Interviewer: The target is a YqcC family protein from Cellvibrionaceae, possibly a single domain of it. Its site mixes greasy helical side chains with arginines and loops offering backbone hydrogen bonds. How can a nanobody cover the nonpolar surface while satisfying the polar groups?

Target: MNKQRAAIAVLLFKLETELRELQLWQNQPPSKEALASTQPFCLDTLELHQWLQFVFIKRISQLLDSGGALPNRCDITPYAEEYWPSSDSSFESLLSCLRQLDAAFVDNG

Starting nanobody: QVQLQESGGGLVQTGGSLRLSCKASGRTAGVFLMAWSRQAPGKQREFVASISVEEGYTYYSGSVKGRFTVSRDNAKETVYLQMNDLKPEDSAVYYCAASESFFPTTKLKSYDYWGRGTQVTVSS

Predicted starting complex, target first:
């Protein structure tokens, strides 16, 4: 596992921790219908934290486990900063984690 | 370094159907999202539909939901747009797009690669 993959693995664990501390981690997954959104904004049937838990963390962990190609970028932060505005300091640690994740995918080294 | 080539456009009557194809070639392993957009004369290019490459999750604009279906053939690296119940307002140049970003977005500037487009004309 190279430096980029190791950094991403650590940040995925931190992301899970941040979601749990905010009580946004859920045991029961969304319905198959919610996961197969048909709206132009991909999150009309999922809250952002549900997409993070059941789509993002799940898929990136699978790619790390299999050695598959990681995305070159994720671009989560621009959406997340509108979704959880910085005026609410309770989300600051979560947003910082997401910024670090976006940066880690762009790092080619 | 990803090339996209659309085909399947043409002239069709209102209520008819067309199937567009977009073949991807080149360094496609880094592509995580593929999309269709369209541009009618005098209008801004707009998002139509997208599909996540591995998971197969599909996303549609409200104007085409229920009438259009996006699908993917992984072995041929081809994305399709099945367009049913076509209306004159669906007339446009349709463009295939691909993104190296994992986050599913309708922001067209987030797509890294674009095809040349294929004309769809729906007559009344």
């Amino acid at each position: 596992m190279n430096k980029q993959r190791a950094a991403i693995a650590v940040l995925l664990f931190k992301l899970e921790t941040e979601l749990r501390e905010l009580q946004l981690w859920q045991n029961q997954p969304p319905s198959k219908e919610a996961l197969a959104s048909t709206q132009p904004f991909c999150l009309d049937t999922l809250e952002l934290h549900q997409w993070l838990q059941f789509v993002f963390i799940k898929r990136i962990s699978q790619l790390l486990d299999s050695g598959g190609a990681l995305p070159n970028r994720c671009d989560i932060t621009p959406y997340a900063e509108e979704y959880w505005p910085s005026s609410d300091s309770s989300f600051e640690s979560l947003l910082s984690c997401l910024r670090q994740l976006d940066a880690a995918f762009v790092d080619n080294g | 370094q990803v090339q996209l080539q659309e085909s399947g456009g043409g002239l069709v009557q209102t209520g008819g159907s067309l199937r567009l194809s977009c073949k991807a070639s080149g360094r496609t392993a880094g592509v995580f999202l593929m999309a269709w957009s369209r541009q009618a004369p005098g209008k801004q290019r707009e998002f139509v539909a997208s599909i996540s490459v591995e998971e197969g999750y599909t996303y549609y604009s409200g104007s085409v939901k229920g009438r259009f279906t996006v699908s993917r053939d992984n072995a041929k690296e081809t994305v399709y747009l099945q367009m049913n119940d076509l209306k004159p307002e669906d007339s446009a140049v349709y463009y295939c797009a691909a993104s190296e970003s994992f986050f599913p977005t309708t922001k067209l500037k987030s797509y890294d690669y674009w095809g040349r487009g294929t004309q769809v004309t729906v007559s009344s």

Designer: Each variant tests that balance against the current lead. All structures here are models, and all outcomes are predictions drawn from them. Numbering runs sequentially along each chain, without an antibody scheme.

Interviewer: What does F103M do in CDR3?

Designer: It is predicted to destabilize the complex. The binder's Phe103 lies against the target's Leu43, Leu48, Trp51, Asp75, Ile76 and Tyr79 and shares a backbone hydrogen bond with Cys74. With methionine the model finds no reliable placement, so the cause is uncertain.

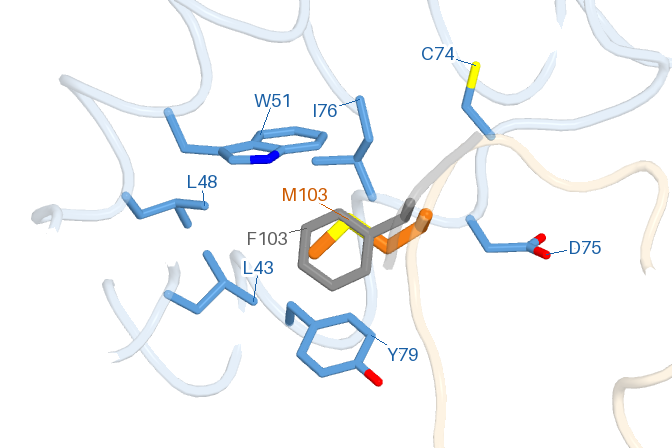
F103M near target Leu43, Trp51 and Tyr79, with the old side chain gray, the new one orange and target residues blue, as in all close-ups. Dashes in these pictures mark polar contacts in a single prediction; some don't hold up in repeat predictions, and the text doesn't count them.

Interviewer: How about Y57E in CDR2?

Designer: That is inferior by the score. The binder's Tyr57 rests on the target's Leu35 and Val55, whereas glutamate holds no lasting contact. A charged group probably suits those nonpolar neighbors poorly.

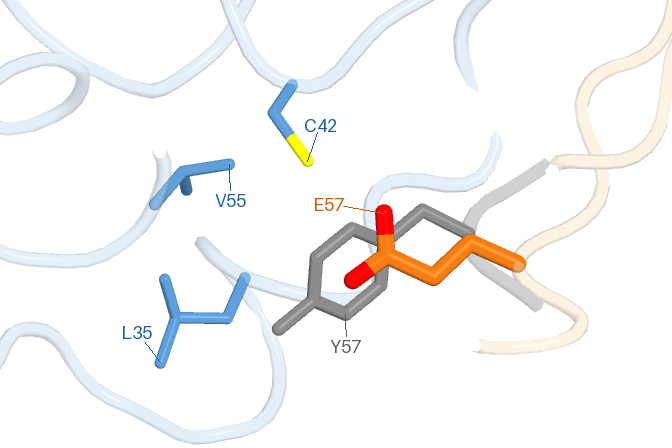
Y57E with target Leu35, Cys42 and Val55.

Interviewer: And E100G with F103H, both in CDR3?

Designer: The pair is predicted to stabilize the complex and becomes the current lead. The binder's Gly100 makes a backbone-to-backbone hydrogen bond with target Asn72, where glutamate had packed and hydrogen-bonded. His103 gives up most of phenylalanine's contacts and lies against target Phe41 and Asp75. The binder shifts, moving its Tyr57 from Leu35 and Val55 onto the target's Thr38 and Gln39. Neither edit can be credited alone.

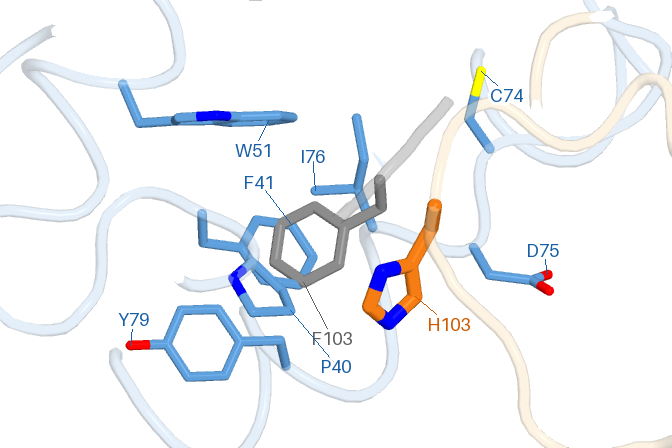
F103H with target Phe41, Trp51 and Asp75.

Interviewer: What follows from G100P?

Designer: It is far inferior by the score. Proline keeps the backbone bond to target Asn72 and adds packing there, but the binder moves, and its Phe32 loses target Ala69 and Leu70. Proline's constrained backbone may fit this loop arrangement badly.

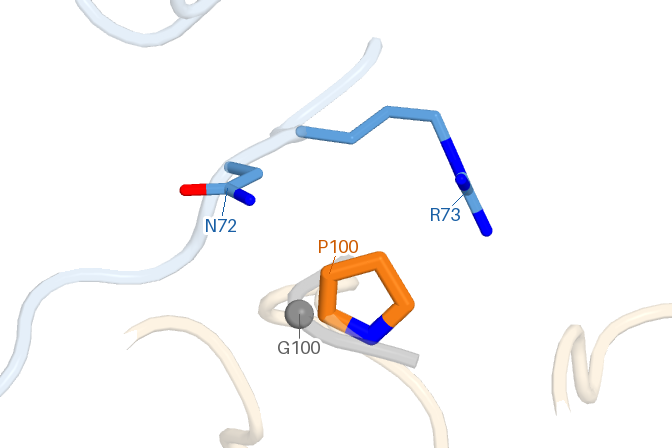
G100P with target Asn72 and Arg73.

Interviewer: In CDR1, what about A29G with F32W?

Designer: Together they are predicted to destabilize the complex greatly. Binder position 29 only grazes target Ala69 either way. Phe32 sits on the target's Leu63, Ala69, Leu70 and Pro71, and tryptophan trades Ala69 for Arg59. The pose changes, pulling the binder's Tyr57 off target Thr38, Gln39 and Pro40. The larger ring may be responsible, though it is not tested alone.

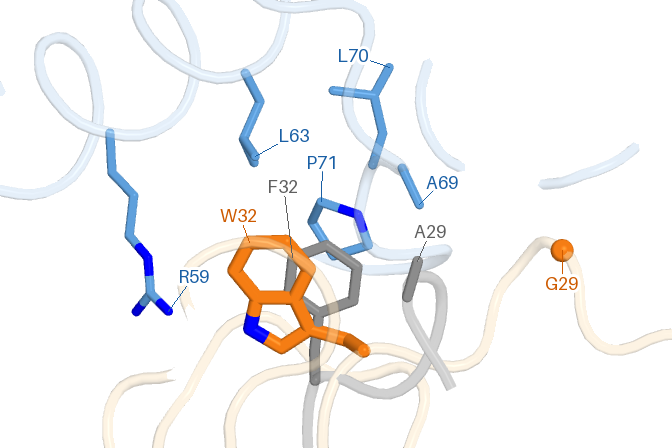
F32W and A29G with target Arg59, Leu63, Ala69, Leu70 and Pro71.

Interviewer: How does Y57F fare?

Designer: By the score, it is far inferior. In the current lead, the binder's Tyr57 lies along the target's Thr38, Gln39, Pro40 and Cys42 and hydrogen-bonds to Trp51. Phenylalanine keeps only Cys42. The hydroxyl seems to help hold this ring against the target loop.

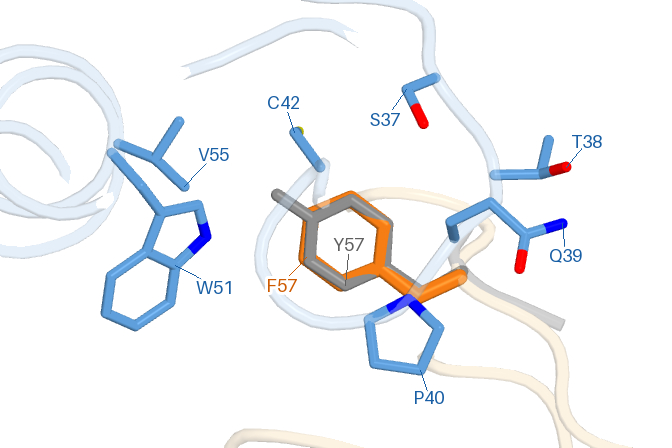
Y57F with target Thr38, Pro40, Cys42 and Trp51.

Interviewer: What happens with F32Y in CDR1 and S110G in CDR3?

Designer: A large destabilization is predicted. The edits add a hydroxyl to the binder's ring on the nonpolar patch around target Leu63, and remove a serine that hydrogen-bonds to target Arg73. No dependable pose emerges, so their effects cannot be separated.

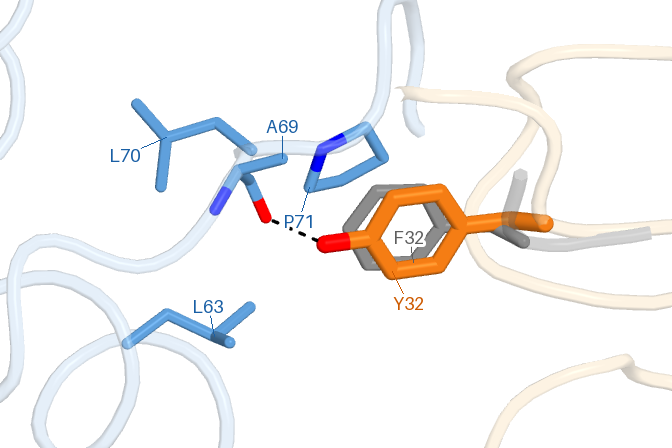
F32Y with target Leu63, Ala69, Leu70 and Pro71.

Interviewer: And Y57W?

Designer: It is about level by the score, so the current lead stays. Tryptophan loses tyrosine's hydrogen bond and its contacts with target Pro40 and Cys42, but keeps Thr38 and Gln39 and packs against Trp51 and Val55. Its broader ring may compensate for the missing bond.

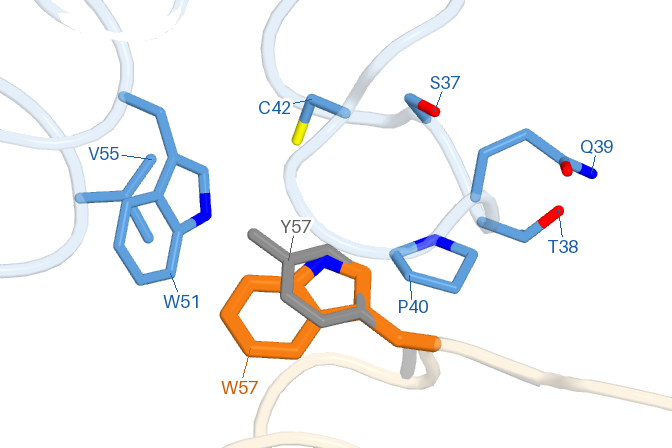
Y57W with target Thr38, Gln39, Trp51 and Val55.

Interviewer: What do H103L and T105S do in CDR3?

Designer: They are superior by the score, and both carry forward. The binder's Leu103 keeps histidine's contact with target Phe41 and exchanges Asp75 for Trp51, a reasonable setting for a nonpolar side chain. Position 105 has no persistent target contact before or after. Leucine offers the more visible explanation, but serine could contribute.

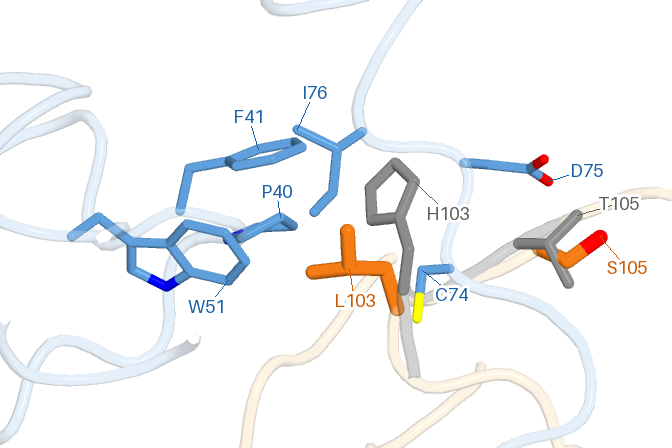
H103L and T105S with target Phe41, Trp51 and Asp75.

Interviewer: How does Y57F behave in this background?

Designer: It is again predicted to destabilize the complex greatly. Phenylalanine touches target Cys42 and Val55, but loses Thr38, Gln39, Pro40 and the hydrogen bond to Trp51. A ring alone apparently cannot hold tyrosine's place.

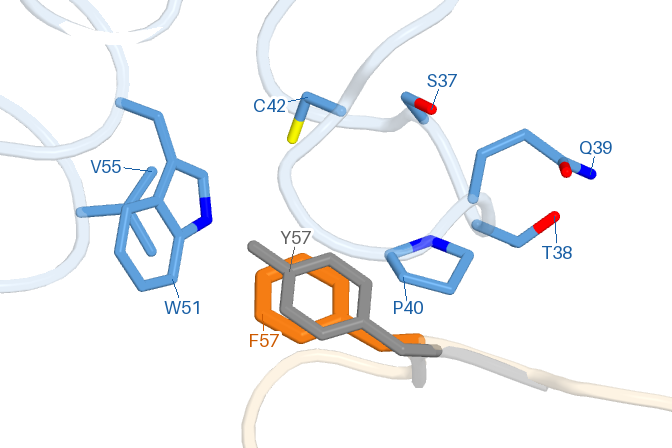
Y57F with target Thr38, Cys42, Trp51 and Val55.

Interviewer: What about L33T in CDR1?

Designer: This edit is predicted to stabilize the complex and joins the current lead. Neither leucine nor threonine stays in contact with the target. The binder's Tyr59 takes over from its Pro104 against target Pro40. The effect may be indirect, since the contacts do not explain it.

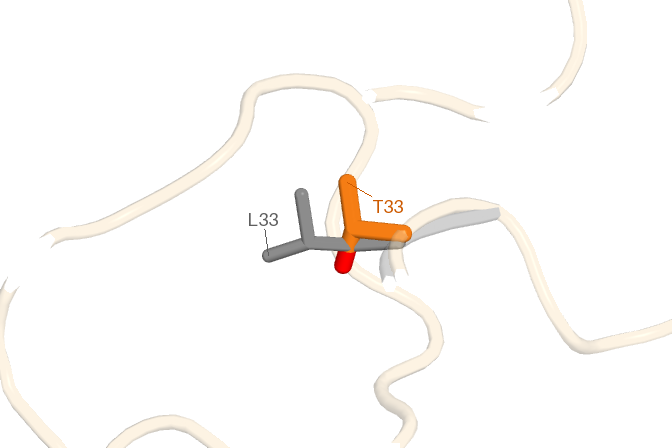
L33T, with no target residue near enough to draw.

Interviewer: And G30L, in the same loop?

Designer: Predicted stability is essentially unchanged, and glycine stays. Both residues merely brush target Ala69, so the added nonpolar bulk seems to find little to cover.

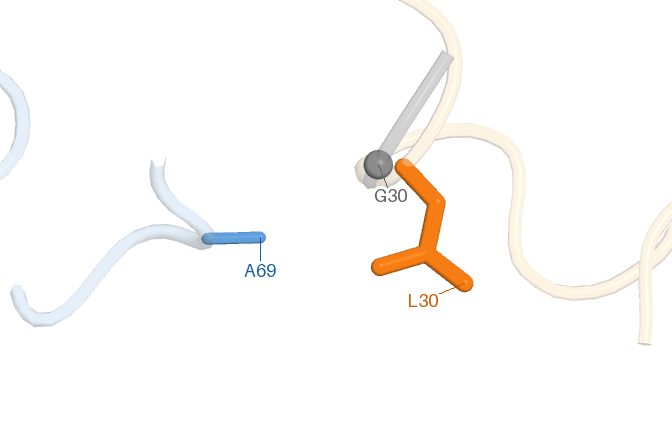
G30L with target Ala69.

Interviewer: What comes of A29L in CDR1 with G56S in CDR2?

Designer: The variant is far inferior by the score. The binder's Ala29 and Gly56 lightly touch target Ala69 and Thr38, respectively, and their replacements keep neither contact. The binder repositions, breaking its Glu55 salt bridge to target Arg59 and its Tyr57 contact with Thr38, although its Glu54 gains a bridge to Arg59. One or both small residues may help the loops settle.

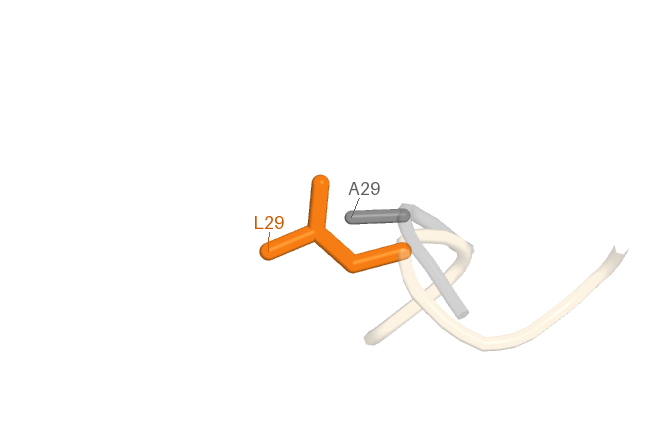
A29L, with the old binder overlaid on the new pose and no target residue near enough to draw.

Interviewer: Suppose Y57E is combined with S101E in CDR3?

Designer: The prediction is a destabilized complex. The binder's Glu57 keeps target Pro40 and Trp51 and hydrogen-bonds to both Trp51 and the Phe41 backbone, but loses tyrosine's packing on Thr38, Gln39 and Cys42. Ser101 simply packs against target Arg73. Glu101 adds a salt bridge there and a backbone bond to Asn72, yet approaches the negatively charged Asp75. Lost packing and repulsion could each outweigh the new bonds.

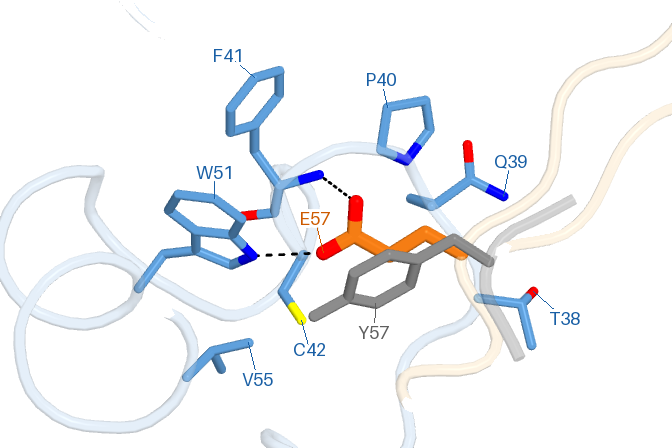
Y57E with target Thr38, Pro40, Phe41 and Trp51.

Interviewer: And S101E with E55D in CDR2?

Designer: This pair is inferior by the score too. The binder's Glu101 again sits near both Arg73 and Asp75 of the target. Asp55 loses glutamate's salt bridge to target Arg59 and only skims Ser37 and Val55, perhaps because it is one carbon shorter. The share of each edit is unknown.

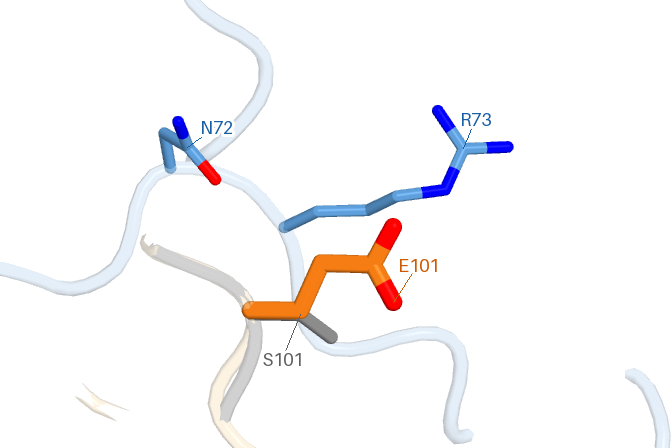
S101E with target Asn72 and Arg73.

Interviewer: How do E55W and Y57T fare in CDR2?

Designer: They are predicted to destabilize the complex by a wide margin. The binder's Trp55 packs on target Arg59 in place of a salt bridge, which its Glu54 now supplies. Thr57 keeps target Thr38 and Pro40 but loses Gln39, Cys42 and Trp51. Threonine looks too short to span that surface, though either edit may be costly.

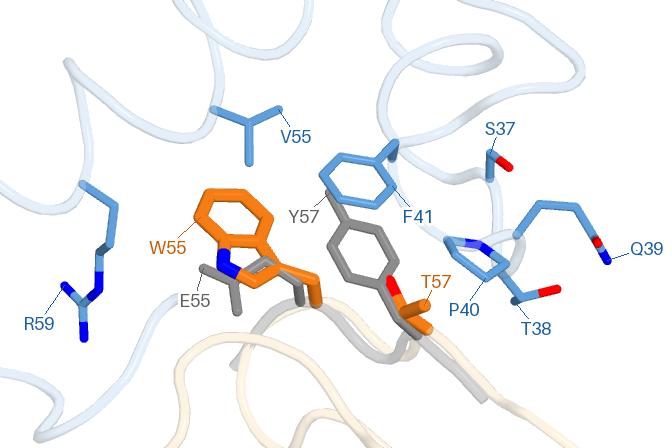
Y57T and E55W with target Thr38, Pro40 and Arg59.

Interviewer: What about F32Y in CDR1 with G100F in CDR3?

Designer: The score places that variant far below the current lead. The binder's Tyr32 keeps target Leu63, Leu70 and Pro71, and swaps packing on Ala69 for a hydrogen bond to its backbone. Phe100 loses glycine's backbone bond to target Asn72 and makes only glancing contact with Pro71, Asn72 and Arg73. That lost bond is a plausible cost, but is not isolated.

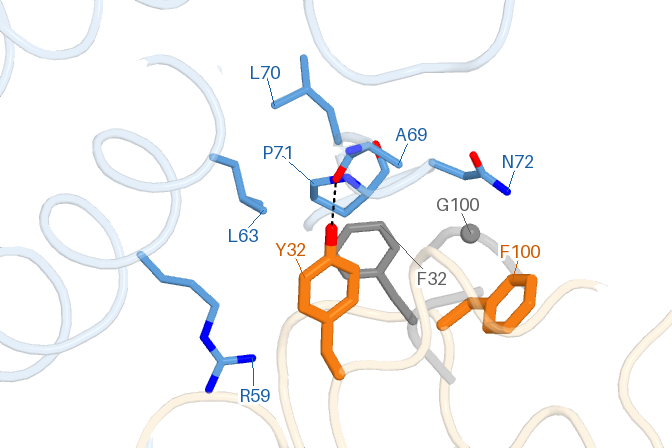
F32Y and G100F with target Leu63, Ala69, Pro71 and Asn72.

Interviewer: And F32L with G100R?

Designer: That combination is predicted to destabilize the complex. The binder's Arg100 keeps the backbone bond to target Asn72, and adds packing there, a hydrogen bond to the Leu70 backbone and a salt bridge to Asp107. Leu32, however, retains only target Pro71 from phenylalanine's patch. Lost nonpolar coverage may outweigh the polar gains, leaving arginine's own effect open.

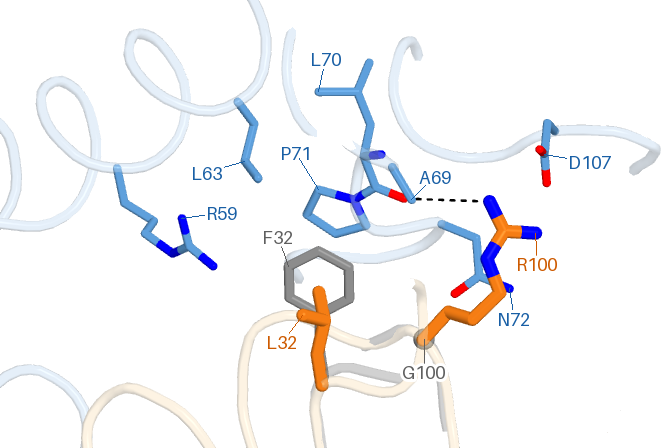
G100R and F32L with target Leu70, Pro71, Asn72 and Asp107.

Interviewer: Which design is best overall?

Designer: The one carrying L33T, E100G, F103L (reached through histidine) and T105S. It is far superior to the start by the score, and its interface is modeled with confidence.

Final nanobody: QVQLQESGGGLVQTGGSLRLSCKASGRTAGVFTMAWSRQAPGKQREFVASISVEEGYTYYSGSVKGRFTVSRDNAKETVYLQMNDLKPEDSAVYYCAASGSFLPSTKLKSYDYWGRGTQVTVSS

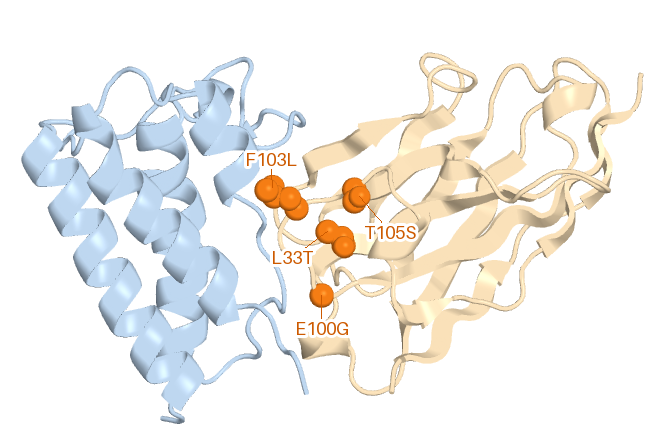
The whole final complex, with the target pale blue, the binder pale orange and side chains that differ from the start as orange spheres.

Interviewer: What does this target want from a binder?

Designer: The predictions favor aromatic anchors supported by backbone hydrogen bonds. The binder's Phe102, never edited, lies among the target's Trp51, Phe56, Arg59, Ile60, Pro71 and Cys74 and bonds to the Arg73 backbone. Phe32 covers the target patch from Leu63 to Pro71, and every variant replacing it fares worse, though always with another edit. Binder position 57 favors tyrosine, or about equally tryptophan, reaching from target Thr38 and Gln39 to Trp51.

Around those anchors, the favored binder has Gly100 and Thr58 pairing backbones with target Asn72 and Thr38, Glu55 reaching Arg59, and Leu103 against Phe41. Threonine is preferred to leucine at binder position 33, despite having no steady contact.

The predictions argue against phenylalanine or glutamate at binder position 57 and proline at 100. More tentatively, they discourage shortening Glu55, enlarging Ala29 and Gly56 together, or placing an acid at 101 near target Asp75. Extra polar bonds do not appear to pay when they come with lost aromatic packing.